The target is a bacterial glycerol-3-phosphate cytidylyltransferase: MYSGGTFDIPHRGHLDLLRWCREIAGEGEVVIALNTDEFVEEYKGKRPIMEYEDRKAILEAFTDLVDRVVENSGGADSKPAILEVDPDVIVVGSDWLMKDYCAQMDFSPEWLEEHGIALCYIPRQLDRSTTQIKEKIKSQ

The starting binder is a nanobody: QVQLQESGGGLVQAGGSLRLSCVASGRDLQHLRYVWFRQAPGKERKFVAAIGNRNSNYAESVKGRFTISRDNAKNTVHLQMNSLKPEDTAVYYCHSVNILTSDHYWGKGTQVTVSS

Residues are numbered sequentially along each chain, without an antibody numbering scheme. All structures and outcomes here come from computation, not measurement.

The site has a hydrophobic middle, including target P10, L15, M50, I58 and F62, covered by binder V35, F37, F47, A50 and V97. Around it, R33 in the binder's CDR1 loop pairs with target D64, CDR2 rests on target A57, A61 and T63, and CDR3 meets target R12, D16 and R19. This binder is our first working design.

## Trial 1

If N to S at position 53, N to A at 55 and I to T at 99 are tested together, they should come out far behind the working design. Binder N53 only grazes target D64, but N55 hydrogen-bonds to target T63 and I99 packs against target L65. The variant has no reliable pose, so we cannot see which loss matters.

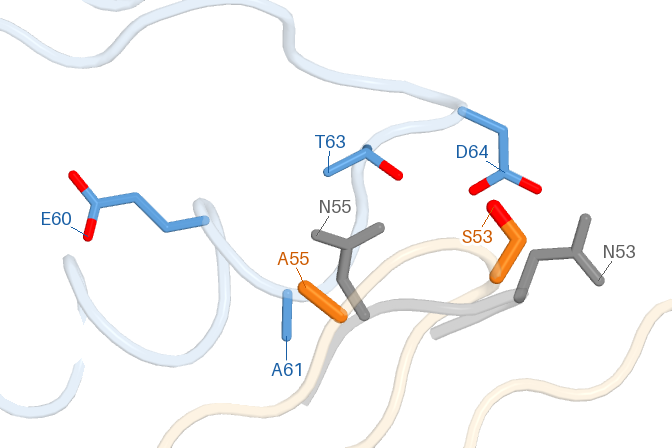
The mutations at 53 and 55 near target A61, T63 and D64, with old side chains gray, new ones orange and target residues blue. Each close-up shows one of several predicted models, with close polar atoms joined by dashes; the text goes by what most predictions agree on, which may be fewer bonds.

## Trial 2

The variant with N to A at position 55, V to L at 97 and I to T at 99, assessed against the target, shows a large predicted loss in affinity. Leucine enlarges the side chain lying on target L15 and F62, while threonine brings a hydroxyl beside target L65. Both variants so far share A55 and T99, but neither isolates them or docks convincingly.

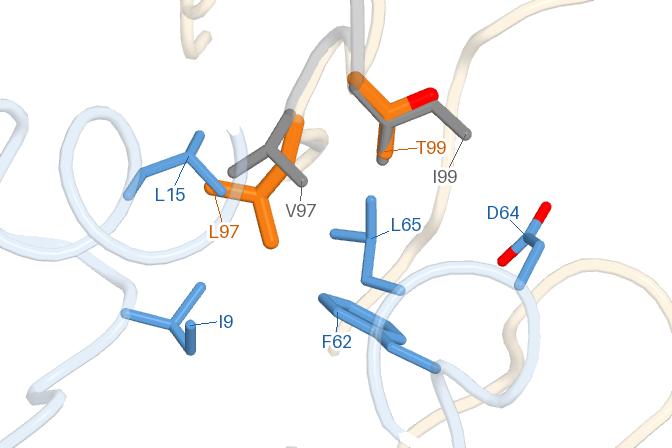
V to L at 97 and I to T at 99, near target L15, F62 and L65.

## Trial 3

With R to V at position 33, I to T at 99 and L to R at 100, predicted affinity decreases sharply. Valine cannot keep the salt bridge to target D64, and the new arginine may repel target R19. These are inferences, since no dependable pose emerges.

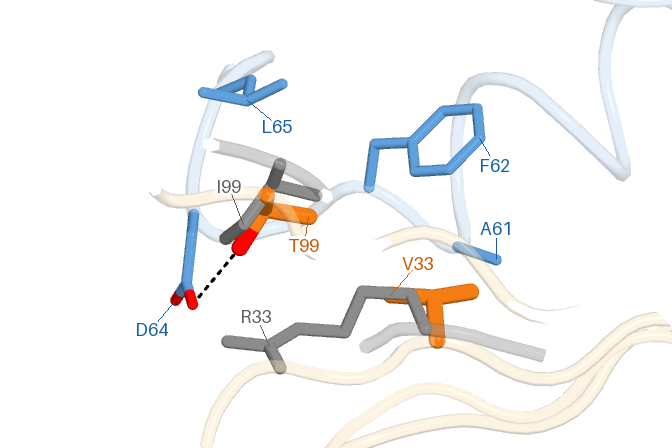
R to V at 33 and I to T at 99, near target F62, D64 and L65.

## Trial 4

If tested, S to V at position 56, I to L at 99 and S to G at 102 should fall far behind the working design. Binder S56 is peripheral, whereas S102 hydrogen-bonds to target D16 and R19. Glycine lacks its hydroxyl and may loosen the loop, though the variant's placement is too uncertain to tell.

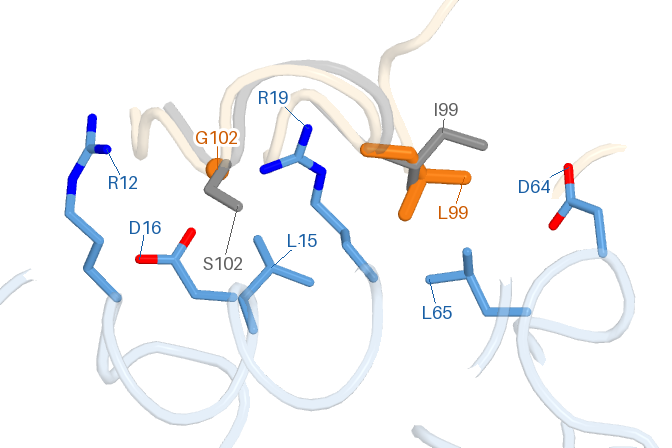
I to L at 99 and S to G at 102, near target D16, R19 and L65.

## Trial 5

Combining Y to Q at position 34, V to T at 35 and L to M at 100 gives a large computed loss in affinity. Binder V35 packs on target I58, where a hydroxyl may be unwelcome. Binder Y34 hardly reaches the target, and L100 bonds through its backbone. No trustworthy pose separates their effects.

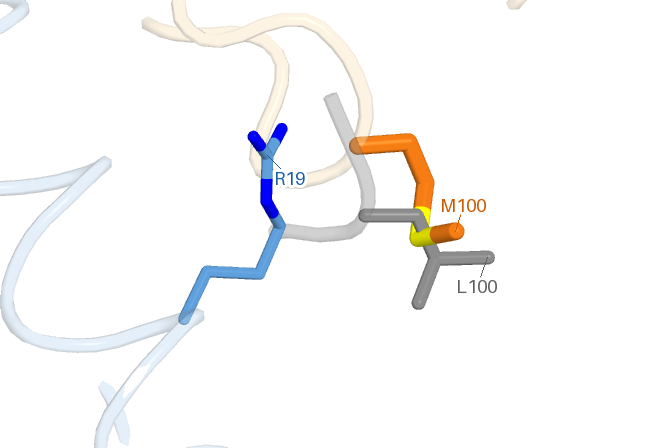
L to M at 100, near target R19.

## Trial 6

Predicted affinity drops steeply with R to P at position 33, N to Y at 57 and L to Y at 100. Proline removes the charge facing target D64 and constrains the backbone, while tyrosine replaces the binder amide that bonds to the backbone of target A57. Either could contribute to the lack of a settled pose.

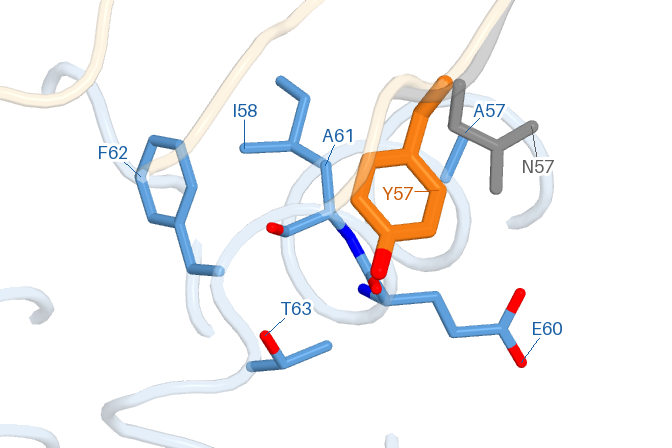
N to Y at 57, near target A57, E60 and A61.

## Trial 7

A test of R to S at position 33, I to L at 99 and L to V at 100 should put them far behind the working design. The CDR3 mutations stay hydrophobic but change shape, and serine again gives up the salt bridge to target D64. The binding geometry is unresolved, so the cause is too.

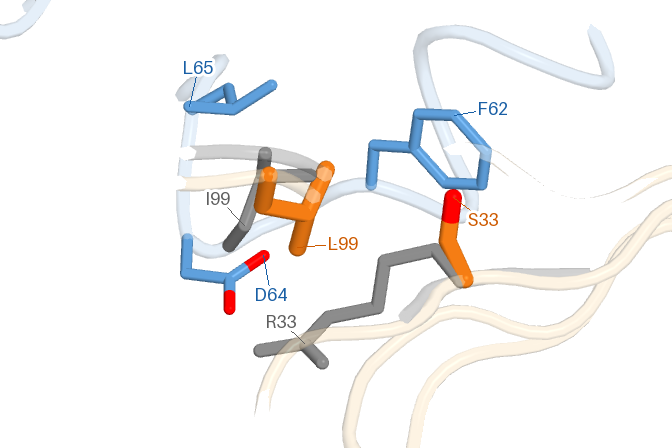
R to S at 33 and I to L at 99, near target F62, D64 and L65.

## Trial 8

For N to F at position 57, I to F at 99 and D to M at 103, the prediction is a large loss in affinity. Hydrophobic side chains replace polar partners of target A57 and R12, and a ring replaces the isoleucine on target L65. Lost polar bonds or added bulk might explain why no credible complex appears. The working design is still the starting sequence.

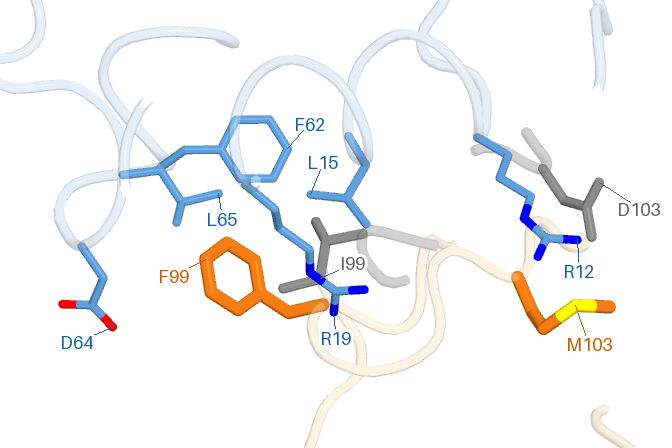
I to F at 99 and D to M at 103, near target R12, F62 and L65.

## Trial 9

With H to Y at position 31, in CDR1, predicted affinity increases. Histidine has no lasting target contact, whereas tyrosine packs against target I137. Binder I99 also gains target I133 and I137, and binder L100 gains target T130. The larger ring plausibly extends the interface toward the target's C-terminal end. Y31 joins the working design.

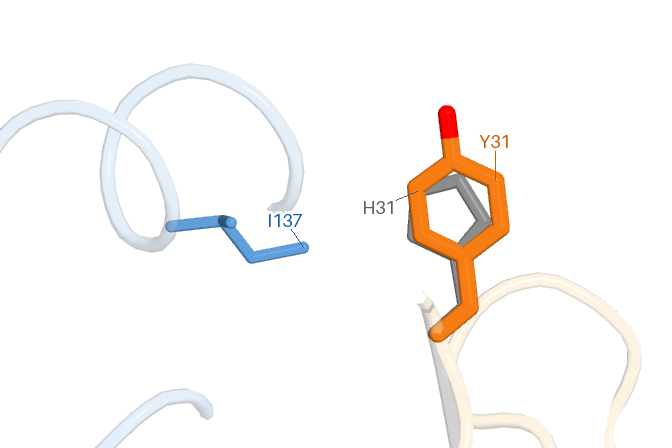
H to Y at 31, near target I137.

## Trial 10

If N to A at position 55, V to L at 97 and H to D at 104 are tested, they should come out ahead of the working design. Binder L97 keeps target L15 and F62 and reaches P10, perhaps filling the hydrophobic patch better. Binder A55 keeps target A61 but loses T63, and D104 only brushes target R12, which histidine packed against. Binder F37 and E44 gain target I9 and I49, respectively, and S102 gains a bond to the backbone of target D16.

All three mutations carry forward, with none credited individually. A55 and L97 also appear in trial 2, alongside T99 and without Y31 or D104, so context matters.

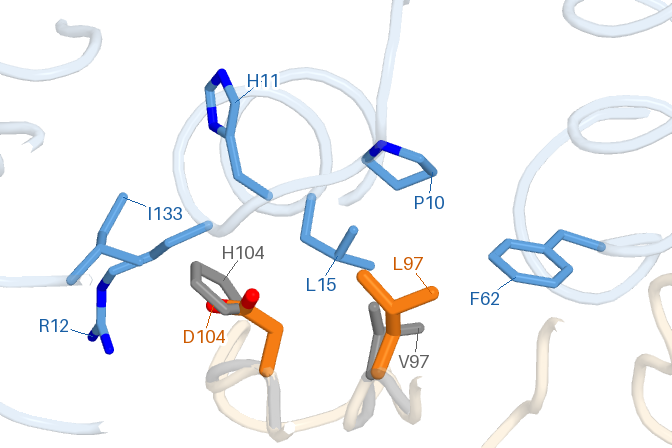
V to L at 97 and H to D at 104, near target P10, R12, L15 and F62.

## Trial 11

The variant with R to V at position 33, N to H at 53 and I to Y at 99 shows a predicted loss in affinity. Binder V33 still touches target F62 but loses the salt bridge to D64, which instead engages binder H53, R54 and Y99. Y99 packs more widely, yet loses the backbone hydrogen bond to target R19. The new contacts apparently do not repay the old.

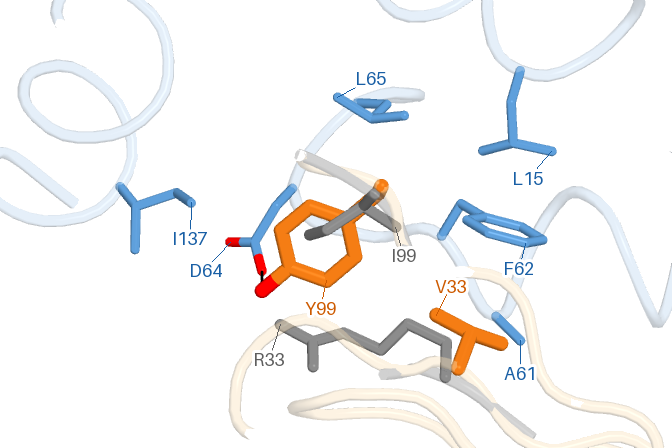
R to V at 33 and I to Y at 99, near target F62, D64, L65 and I137.

## Trial 12

Computed affinity decreases greatly with Y to V at position 34, N to Y at 53 and S to A at 102. Binder Y34 and N53 have little or no target contact, so the lost hydroxyl beside target D16 and R19 is a natural suspect. Without a firm pose, disturbed loop structure remains possible too.

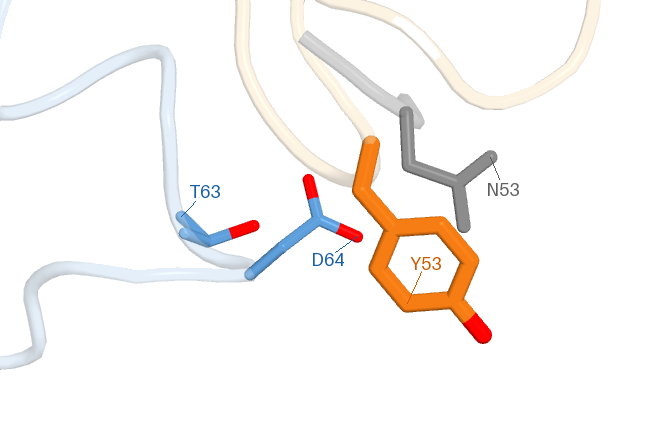
N to Y at 53, near target T63 and D64.

## Trial 13

If tested, I to L at position 51, Y to F at 58 and A to S at 59 should come out about level with the working design. Binder positions 51 and 58 lose faint contacts with target F62 and A57, and 59 still skims target D54. Conservative mutations at the margin seem to matter little, and these are not kept.

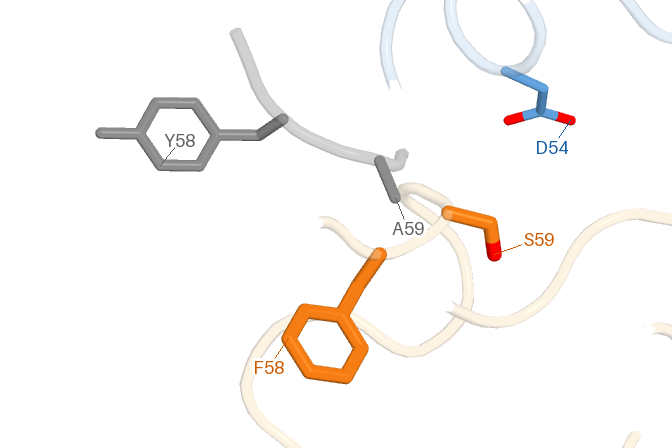
Y to F at 58 and A to S at 59, with target D54.

## Trial 14

The variant with D to R at position 103 shows a computed loss in affinity. Aspartate forms a salt bridge with target R12, whereas arginine merely grazes target L15. Binder T101 also loses its backbone bond to R12. This lone mutation suggests that the acid helps hold CDR3 against R12.

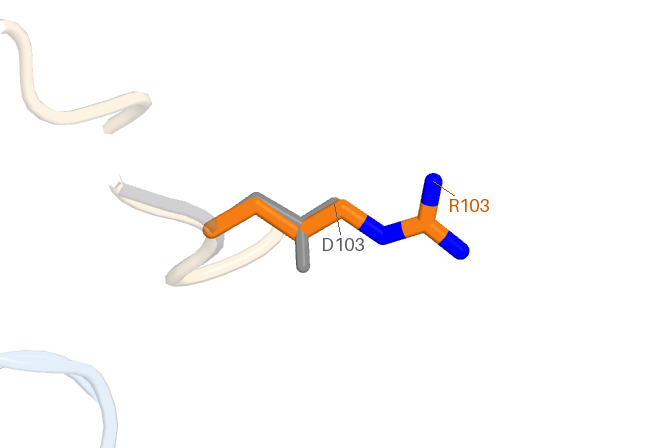
D to R at 103, with no target residue close enough to draw.

## Trial 15

Predicted affinity falls a long way with V to E at position 35, L to F at 97 and D to W at 103. Glutamate puts a charge where valine meets target I58 and F62, phenylalanine may crowd target P10 and L15, and tryptophan removes the acid facing target R12. No convincing pose distinguishes these possibilities.

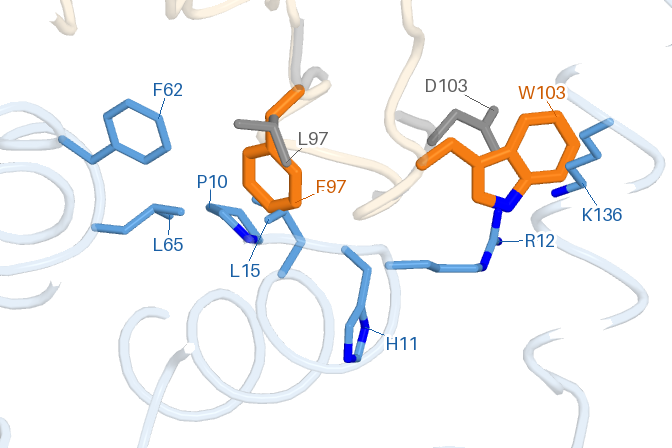
L to F at 97 and D to W at 103, near target P10, R12, L15 and F62.

## Trial 16

If I to F at position 51, A to I at 55 and S to Y at 102 are tested, they should trail the working design badly. All add bulk, and the variant cannot be placed with assurance. Binder S102 nestles among target R12, L15, D16 and R19, where tyrosine probably lacks room.

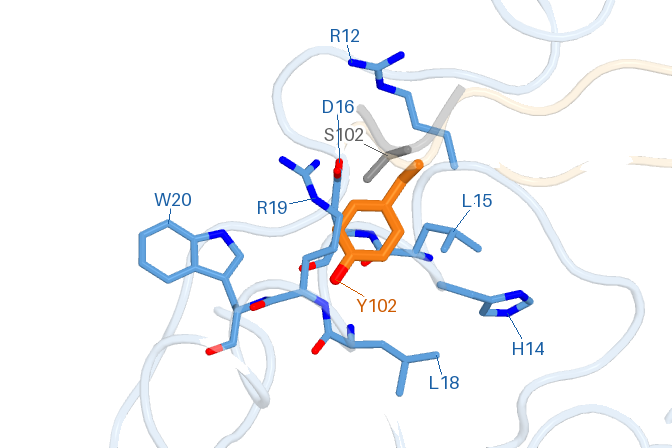
S to Y at 102, near target R12, L15, D16 and R19.

## Trial 17

The variant with L to Y at position 97 shows a large predicted loss in affinity. Tyrosine keeps target L15 and F62 but loses P10. Binder F37 leaves target M50, and binder I99 and T101 lose their backbone bonds to target R19 and R12, while binder N53 gains a bond to target Q140. The bulky, polar-tipped ring seems to shift the whole interface.

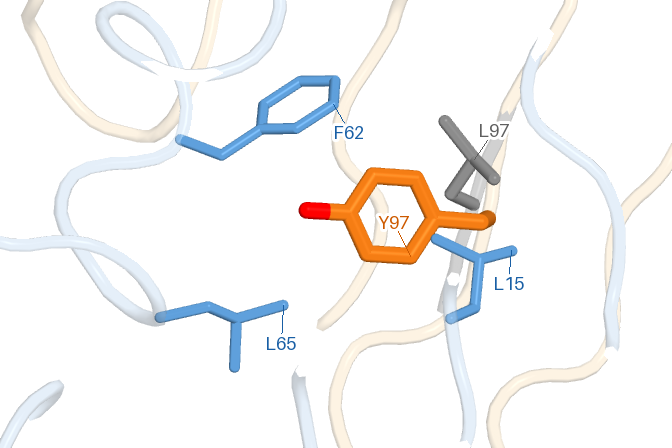
L to Y at 97, near target L15, F62 and L65.

## What the target wants

The overall best design carries Y31, A55, L97 and D104: QVQLQESGGGLVQAGGSLRLSCVASGRDLQYLRYVWFRQAPGKERKFVAAIGNRASNYAESVKGRFTISRDNAKNTVHLQMNSLKPEDTAVYYCHSLNILTSDDYWGKGTQVTVSS

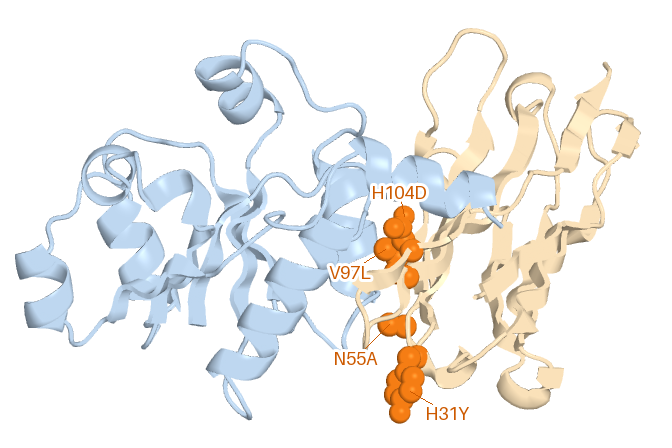
The final complex, with target pale blue, binder pale orange and mutated side chains as orange spheres.

It is predicted to bind far better than the start, with moderate confidence in the modelled interface.

The predictions favor a hydrophobic center, with binder V35, F37, F47, A50 and L97 covering target I9, P10, L15, M50, I58 and F62. Position 97 suits leucine over tyrosine. Position 31 prefers tyrosine to histidine, although its contact with target I137 does not persist in the final model.

Around that center, they favor an acid at binder 103 for target R12, and CDR3 backbone bonds to target R12 and R19. They also support keeping binder R33 for target D64, N57 for target A57, I99 for target L65 and a small hydroxyl at 102 for target D16 and R19, though these positions change only in combinations. The modelled outcomes argue against reversing the charge at 103 or placing a ring at 97 and, less directly, against polarity at 35 or bulk at 102.